# Side-chain changes in a minibinder for an ImmA/IrrE family metallo-endopeptidase

The target is an ImmA/IrrE family metallo-endopeptidase from Bacillales.

Target sequence: MGWIKEKVEGLYKKYNTRNPFTIAKKMNIQVFFWDLPTEIRGFYQYEKRNRFIFINNNLSYEDQLTVCAHELGHAILHTQINTSYMRTNTFLSVNKIEREANRFAAELLIPDSSFEESNNIYEIASLHQVPVELVKLKCEKLF

Starting binder sequence: PLTLIILIVILKVMERIARLLLRRDRRRNRRNRFRIIVRFKEDDDGPSFTFYLIERDGDGGERRVGSAKVRFDLANLDQ

Computed backbone of the complex, before any changes:
């Protein structure tokens, strides 16, 4: 749990951004937008020392941002494990690898300082352009 | 080369998509459920390859369930 936050804060210190698209570019991680079936939000693929993120082109920008952060989590935390991000995944029903990627996305997109000015999870979600469910995941860690 | 690696990855990801869709459909066990079609196109934006994932339905028809487009800058495809 805390180790994922440390990884994220290290990236922020190194690249001075929380934008997962920008971080992927700086780390030479290839990002593609494909027309994927509705059931699939994205993929992470490792091949011959190259890291690839695939994002469903049919998602809203908000969801694409979240998927990119999630897949970036795999690129950093689970580099050689090929993964799929399904639309039906929930926090309670996903395996450890997926939960860690979800935690990475929450830590990256929602800084702790967001909670200093607001207790309204909908305001926080709107501010960071993320789903409310991701804000809820971040809040679980605070307690 | 990176171009070849990208093509390999596209095919692997298409296979993973097919496997995921088959796993969800518990009653489908047909060997030829999915096909990959590759088309080359050259337009004002340059050359591109489009990969289509095609699903055969129970009525003998086919439908596109996904696609990936890869645009190569031929000036940078020097091996």
């Amino acid at each position: 749990m805390g180790w994922i936050k440390e990884k994220v804060e290290g990236l922020y210190k190194k690249y001075n951004t929380r934008n997962p698209f920008t971080i992927a570019k700086k780390m030479n991680i290839q990002v593609f937008f494909w027309d994927l079936p509705t059931e699939i939000r994205g993929f992470y693929q490792y091949e011959k020392r190259n890291r690839f993120i695939f994002i469903n082109n049919n998602l809203s920008y908000e969801d694409q941002l979240t998927v990119c952060a999630h897949e970036l989590g795999h690129a950093i935390l689970h580099t050689q494990i090929n993964t799929s991000y399904m639309r039906t995944n929930t926090f309670l029903s996903v395996n450890k690898i997926e939960r860690e990627a979800n935690r990475f996305a929450a830590e990256l997109l929602i800084p702790d300082s967001s909670f200093e000015e607001s207790n309204n999870i909908y305001e926080i979600a709107s501010l960071h352009q993320v789903p409310v469910e991701l804000v809820k995941l971040k809040c679980e860690k605070l307690f | 080369p990176l171009t070849l690696i990208i093509l390999i990855v596209i095919l692997k990801v298409m296979e993973r998509i097919a496997r995921l869709l088959l796993r969800r459909d518990r009653r489908r066990n047909r060997r030829n459920r999915f096909r990959i079609i590759v088309r080359f196109k050259e337009d004002d934006d340059g050359p591109s390859f489009t990969f289509y994932l095609i699903e055969r339905d129970g009525d003998g028809g086919e439908r596109r369930v996904g696609s990936a487009k890869v645009r190569f800058d031929l000036a940078n495809l020097d091996q």

Every structure here is a computed model of the target with a binder, and every outcome is a prediction, not a measurement.

## 1. Binder position 67

With proline in place of Ser67, the modelled interface is about as good as in the starting design, our reference. Ser67, on the binder's third strand, forms a backbone hydrogen bond with target Asp35. Proline, which lacks an amide hydrogen, loses that bond and only grazes the target. Binder Val65 meanwhile gains contact with target Pro37, perhaps compensating. The reference stays.

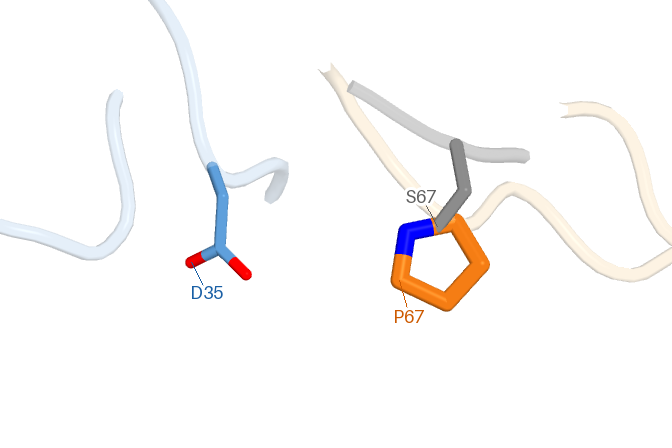
Proline in place of Ser67 near target Asp35, with the old binder overlaid on the new pose; in close-ups the old side chain is gray, the new one orange and target residues blue. Throughout, dashed lines are the polar contacts of just the one model drawn; a bond that most other predictions lack is treated as absent in the text.

## 2. Binder positions 5, 20 and 67

This mutant has glutamine in place of Ile5, glutamate in place of Leu20 and arginine in place of Ser67, and the modelled interface deteriorates. On the binder's first helix, Gln5 trades packing against target Glu47, Lys48 and Phe52 for a hydrogen bond to Asn50. Glu20 keeps target Met86 but loses Phe43. Arg67 retains the backbone bond to target Asp35 and adds a salt bridge. The lost nonpolar contacts may outweigh the polar gains, and the mutant is dropped.

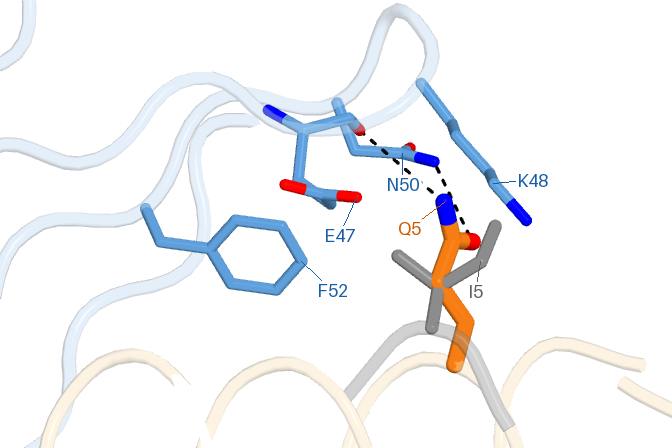
Glutamine in place of Ile5, with target Glu47, Lys48, Asn50 and Phe52.

## 3. Binder positions 12, 21 and 67

Given arginine in place of Lys12, histidine in place of Leu21 and glycine in place of Ser67, the modelled interface deteriorates. In the reference, Lys12 forms a salt bridge with target Glu47 and Leu21 rests against target Pro37. The mutant cannot be placed reliably, so its contacts offer no explanation, and none of its changes is kept.

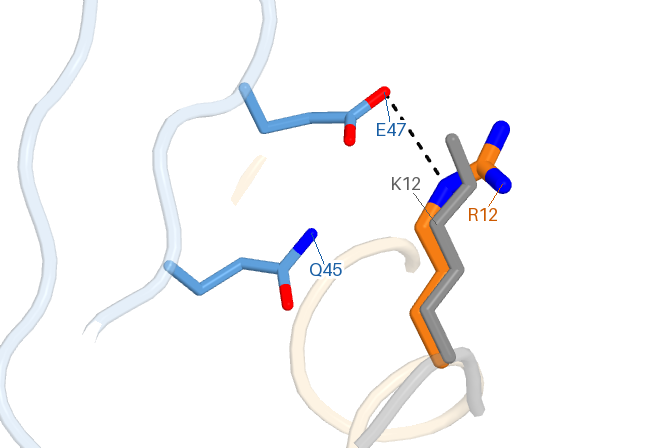
Arginine in place of Lys12, with target Gln45 and Glu47.

## 4. Binder position 16

Lysine in place of Arg16 leaves the modelled interface much the same. From the first helix, arginine lies against target Phe43 and Asn82 and hydrogen-bonds to Gln45, Ser84 and the backbone of Tyr44 and Thr83. Lysine keeps only Phe43 and Gln45, and binder Leu20 loses target Met86. The wider network seems dispensable, though the reference retains arginine.

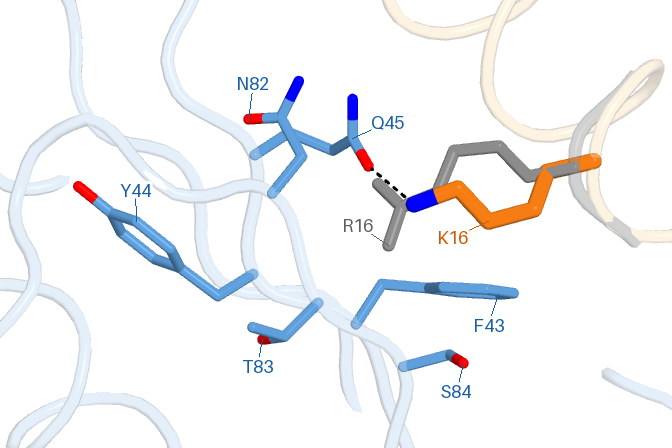
Lysine in place of Arg16, with target Phe43, Tyr44, Gln45, Asn82, Thr83 and Ser84.

## 5. Binder position 9

The modelled interface holds steady with alanine in place of Val9. Valine touches target Gln45, Glu47, Phe52 and Phe54, whereas alanine reaches only Phe52. Its neighbours on the helix may make up the difference, as Ile5 gains target Asn50 and Val13 gains target Gln45. The reference stands.

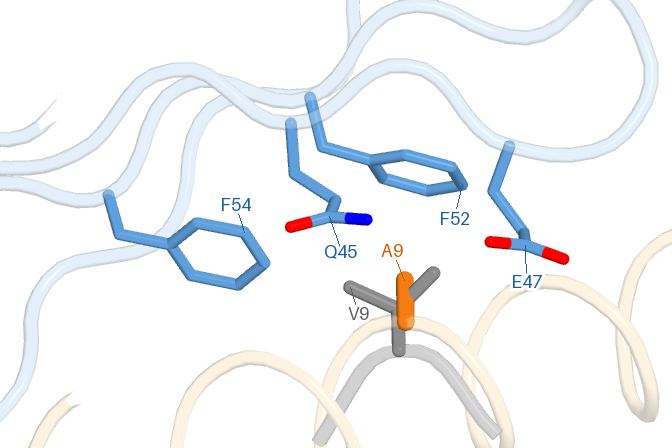
Alanine in place of Val9, with target Gln45, Glu47, Phe52 and Phe54.

## 6. Binder position 22

Alanine in place of Leu22 makes little difference to the modelled interface. Neither side chain makes lasting contact with the target from this helix position. Binder Ser67 picks up a further hydrogen bond to target Asp35, without evident benefit, and the change is not adopted.

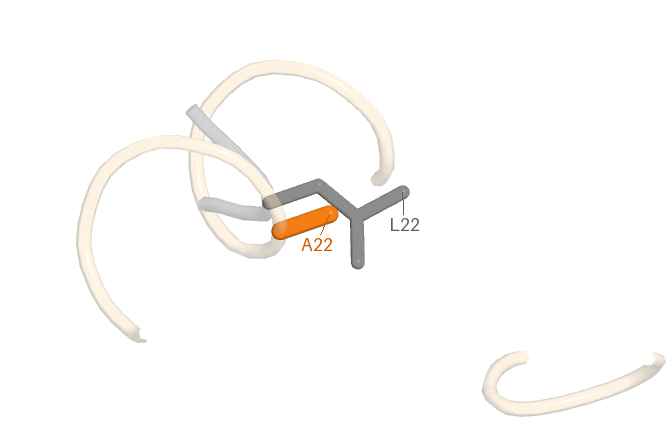
Alanine in place of Leu22, with no target residue near enough to draw.

## 7. Binder position 16

With leucine in place of Arg16, the modelled interface neither improves nor deteriorates. Leucine gives up all of arginine's hydrogen bonds but still lies against target Phe43, suggesting that covering this ring matters more than charge. Binder Val13 gains target Gln45, while Lys12 loses its packing against target Glu47. Arginine stays.

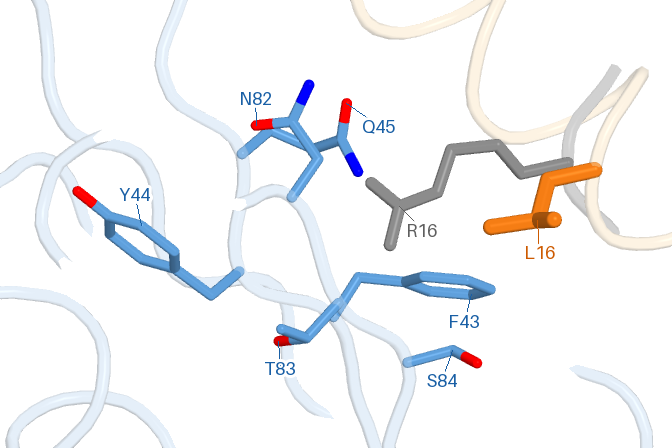
Leucine in place of Arg16, with target Phe43, Tyr44, Gln45, Asn82, Thr83 and Ser84.

## 8. Binder positions 12, 16 and 69

Combining glycine in place of Lys12, alanine in place of Arg16 and glutamate in place of Lys69 makes the modelled interface deteriorate sharply. No dependable pose emerges. The changes remove the side chains that meet target Glu47 and Phe43, and reverse a charge that only brushes target Trp34. Glycine may also destabilize the helix. These effects cannot be separated, and the mutant is discarded.

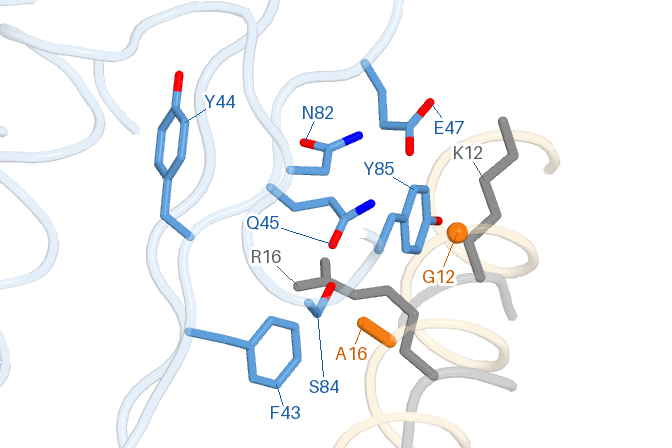
Alanine in place of Arg16 and glycine in place of Lys12, with target residues including Phe43, Gln45 and Glu47.

## 9. Binder position 2

Threonine in place of Leu2 leaves the modelled interface roughly level. Leucine only skims target Asn50, and threonine makes no persistent contact. Nearby, binder Pro1 gains target Gln30 and Phe52, while Ile5 loses target Glu47 and Ile6 loses target Phe32 and Phe52. The exchange appears to balance, and the reference is unchanged.

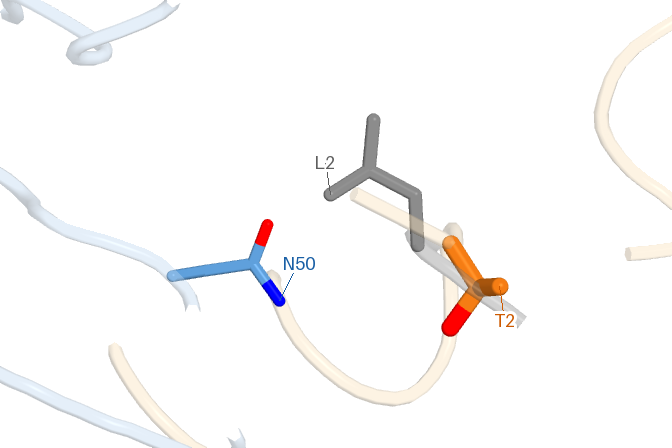
Threonine in place of Leu2, with target Asn50.

## 10. Binder positions 13, 24 and 66

The next mutant carries phenylalanine in place of Val13, tyrosine in place of Arg24 and asparagine in place of Gly66. The modelled interface deteriorates greatly, with no trustworthy pose. Val13 sits among target Trp34, Phe43 and Phe54, where another ring might not fit, and tyrosine cannot reproduce Arg24's salt bridge to target Glu39. Asn66 could also contribute, and all three changes are dropped.

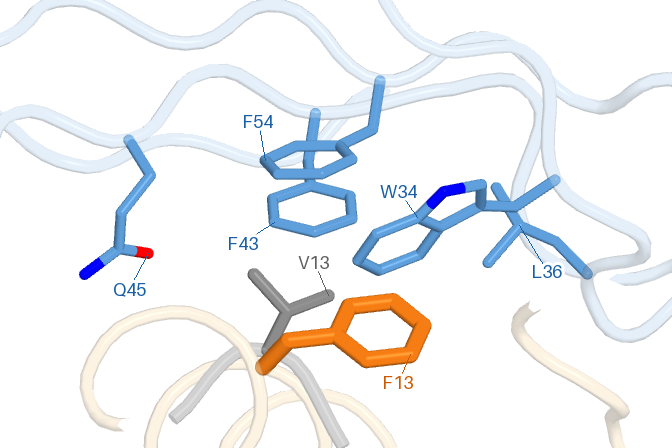
Phenylalanine in place of Val13, with target Trp34, Leu36, Phe43, Gln45 and Phe54.

## 11. Binder position 66

With valine in place of Gly66, the modelled interface improves. Glycine, on the third strand, hardly meets target Asp35. Valine supplies a nonpolar side chain that rests against target Leu36, and binder Ser67 now nestles against Asp35. The added packing and valine's preference for strands probably both help. This mutant becomes the reference.

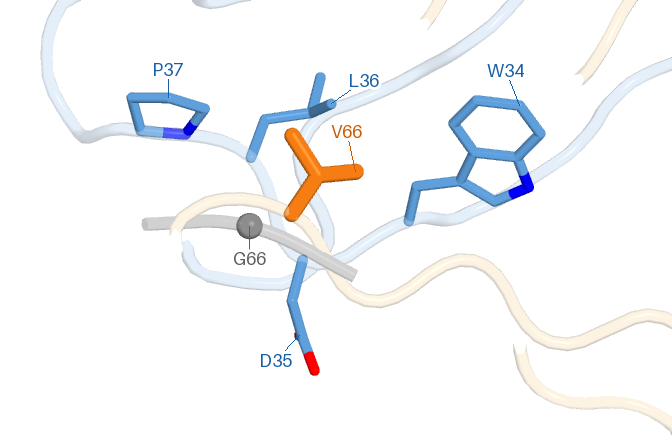
Valine in place of Gly66, with target Trp34, Asp35, Leu36 and Pro37.

## 12. Binder position 16

On the Val66 background, lysine in place of Arg16 leaves the modelled interface essentially unchanged. The hydrogen bonds to target Gln45, Thr83 and Ser84 disappear, as does binder Arg24's packing against target Glu39. Contact with target Phe43 survives, again suggesting that it is the more important role. The reference keeps arginine.

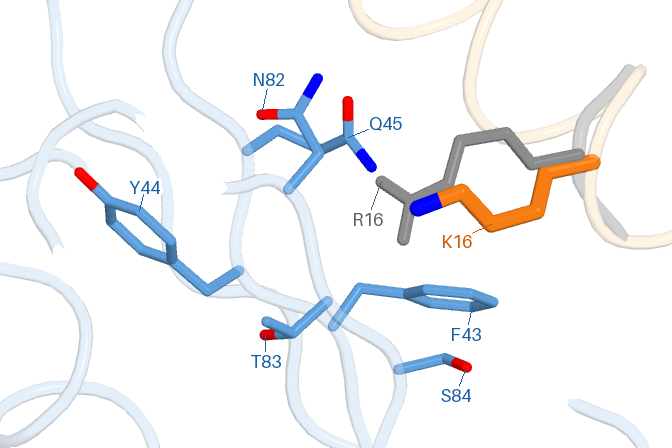
Lysine in place of Arg16, with target Phe43, Tyr44, Gln45, Asn82, Thr83 and Ser84.

## 13. Binder position 13

The modelled interface is comparable with isoleucine in place of Val13. Both branched side chains meet target Trp34, Phe43, Gln45 and Phe54, so the extra carbon finds no new partner. Farther along the helix, Leu20 loses target Phe43 and Leu21 loses target Pro37. Valine remains.

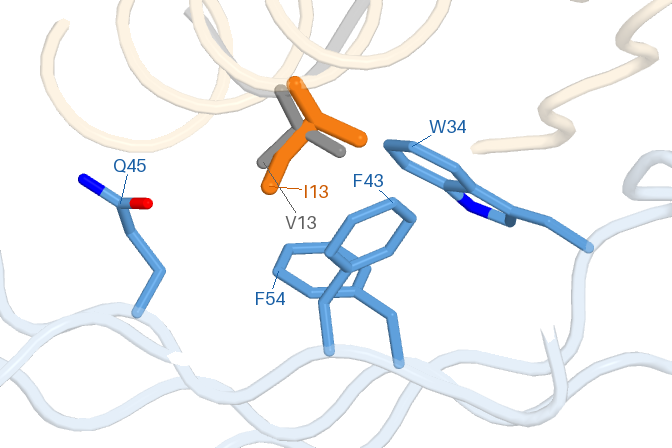
Isoleucine in place of Val13, with target Trp34, Phe43, Gln45 and Phe54.

## 14. Binder position 10

Serine in place of Ile10 improves the modelled interface. Both touch target Trp34, but with serine, binder Met14 also reaches that ring from the next helical turn. Binder Ser67 exchanges packing against target Asp35 for a further hydrogen bond, while Ile8 and Arg24 lose packing against target Glu47 and Glu39, respectively. A smaller residue may let the helix settle better around Trp34, although these mixed shifts do not establish the cause. Ser10 joins Val66 in the new reference.

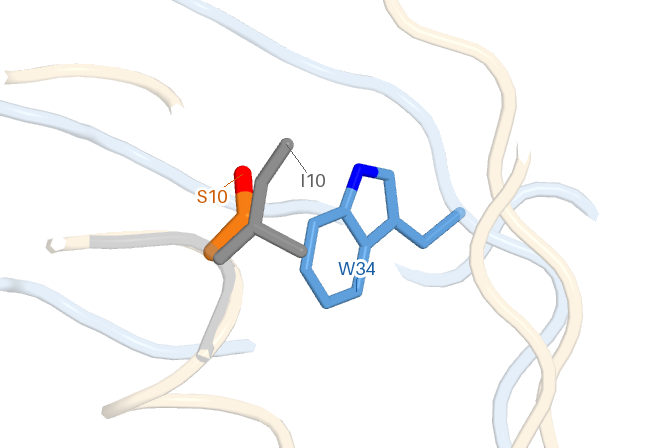
Serine in place of Ile10, with target Trp34.

## 15. Binder positions 9, 17 and 66

With alanine in place of Val9, threonine in place of Ile17 and leucine in place of Val66, the modelled interface improves. Ala9 again touches only target Phe52, and Thr17 keeps target Pro37 and Ile40 but releases Phe43. Leu66 holds target Leu36 and swaps Pro37 for Trp34. Binder Ile5, Ile8 and Leu20 gain target Asn50, Glu47 and Ile40, respectively.

Smaller helix residues and a longer strand residue may fit better together. Ala9 alone was neutral earlier, and the other changes are not isolated, so the credit is shared. All three enter the reference.

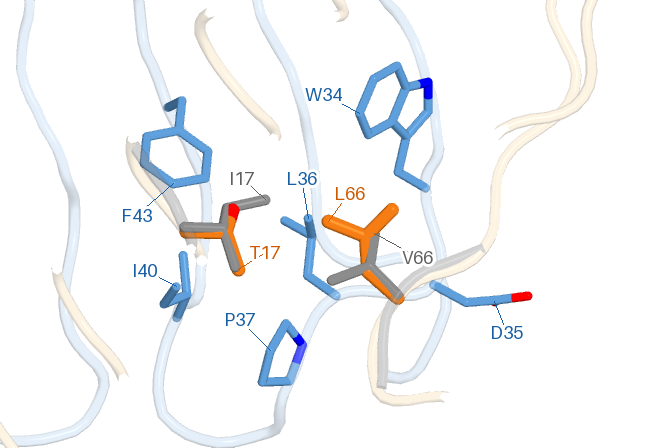
Threonine in place of Ile17 and leucine in place of Val66, with target Trp34, Asp35, Leu36, Pro37, Ile40 and Phe43.

## 16. Binder position 16

Tyrosine in place of Arg16 causes the modelled interface to deteriorate markedly. The ring lies against target Phe43, Ser84 and Tyr85 and makes none of arginine's hydrogen bonds. Leucine lost those bonds harmlessly on an earlier background, so the likelier problem is a bulky, rigid ring fitting poorly here. Arginine is retained.

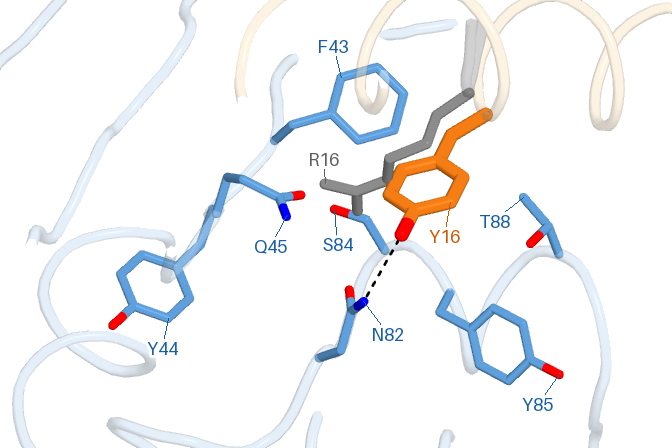
Tyrosine in place of Arg16, with target residues including Phe43, Ser84 and Tyr85.

## 17. Binder positions 20, 24 and 28

This mutant has proline in place of Leu20, glutamate in place of Arg24 and lysine in place of Arg28, and the modelled interface deteriorates severely. Pro20 loses target Ile40, Phe43 and Met86 and probably distorts the helix. Glu24 loses the salt bridge to target Glu39 and may repel it. Position 28 stays clear of the target. Binder Arg16 also loses target Asn82 and Ser84, and Leu66 loses target Trp34. No single change can be blamed, and the reference stays.

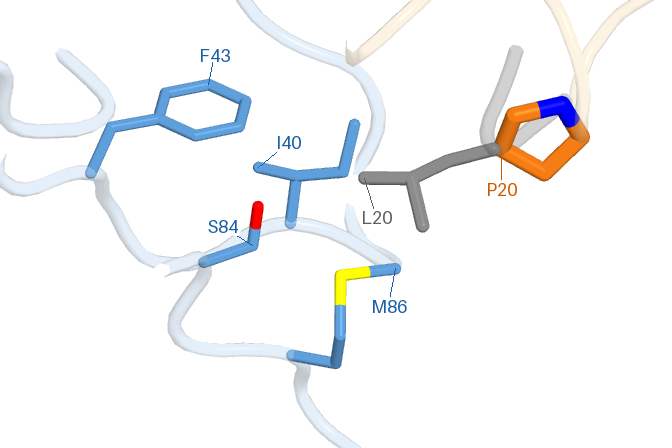
Proline in place of Leu20, with target Ile40, Phe43, Ser84 and Met86.

## 18. Binder position 3

Proline in place of Thr3 has little effect on the modelled interface. Neither residue engages the target consistently, and proline is generally tolerated in a helix's first turn. Binder Ala9 gains target Glu47, but the change is not carried forward.

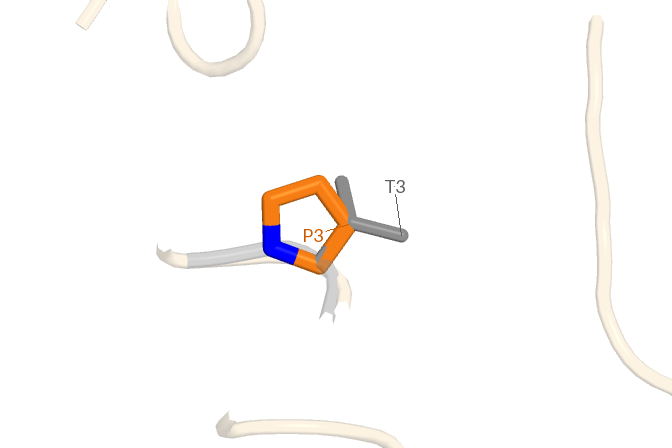
Proline in place of Thr3, with no target residue near enough to draw.

## What the predictions favor

The best design is mutant 15, carrying Ala9, Ser10, Thr17 and Leu66. Its modelled interface is predicted with confidence and is greatly improved over the start.

Final binder sequence: PLTLIILIASLKVMERTARLLLRRDRRRNRRNRFRIIVRFKEDDDGPSFTFYLIERDGDGGERRVLSAKVRFDLANLDQ

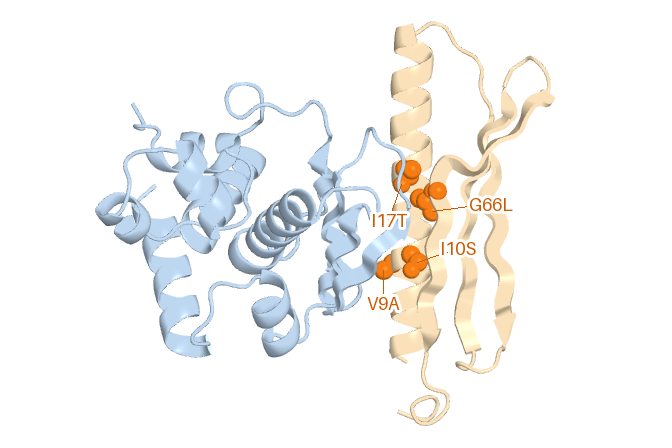
The final complex, with the target pale blue, the binder pale orange and side chains that differ from the start as orange spheres.

The predictions favor a largely nonpolar helix face over the target's aromatic strands. Binder Ile5 and Ile6 cover target Phe52, valine or isoleucine at 13 sits among Trp34, Phe43 and Phe54, and Leu20 spans Ile40, Phe43 and Met86. Modest side chains suit binder positions 9, 10 and 17, with the clearest evidence for serine at 10. On the binder's strand, position 66 favors valine or leucine against target Leu36, while Ala68 and Val70 help Met14 surround target Trp34.

Binder position 16 accepts arginine, lysine or leucine against target Phe43. The favored design also keeps Lys12 and Arg24 opposite target Glu47 and Glu39, though neither salt bridge is tested alone.

The clearest thing to avoid is tyrosine at binder position 16. Combined changes also argue, less firmly, against a ring at 13, polar residues at 5 and 20, proline at 20, an acid at 24, and removing the long side chains at 12 and 16 together.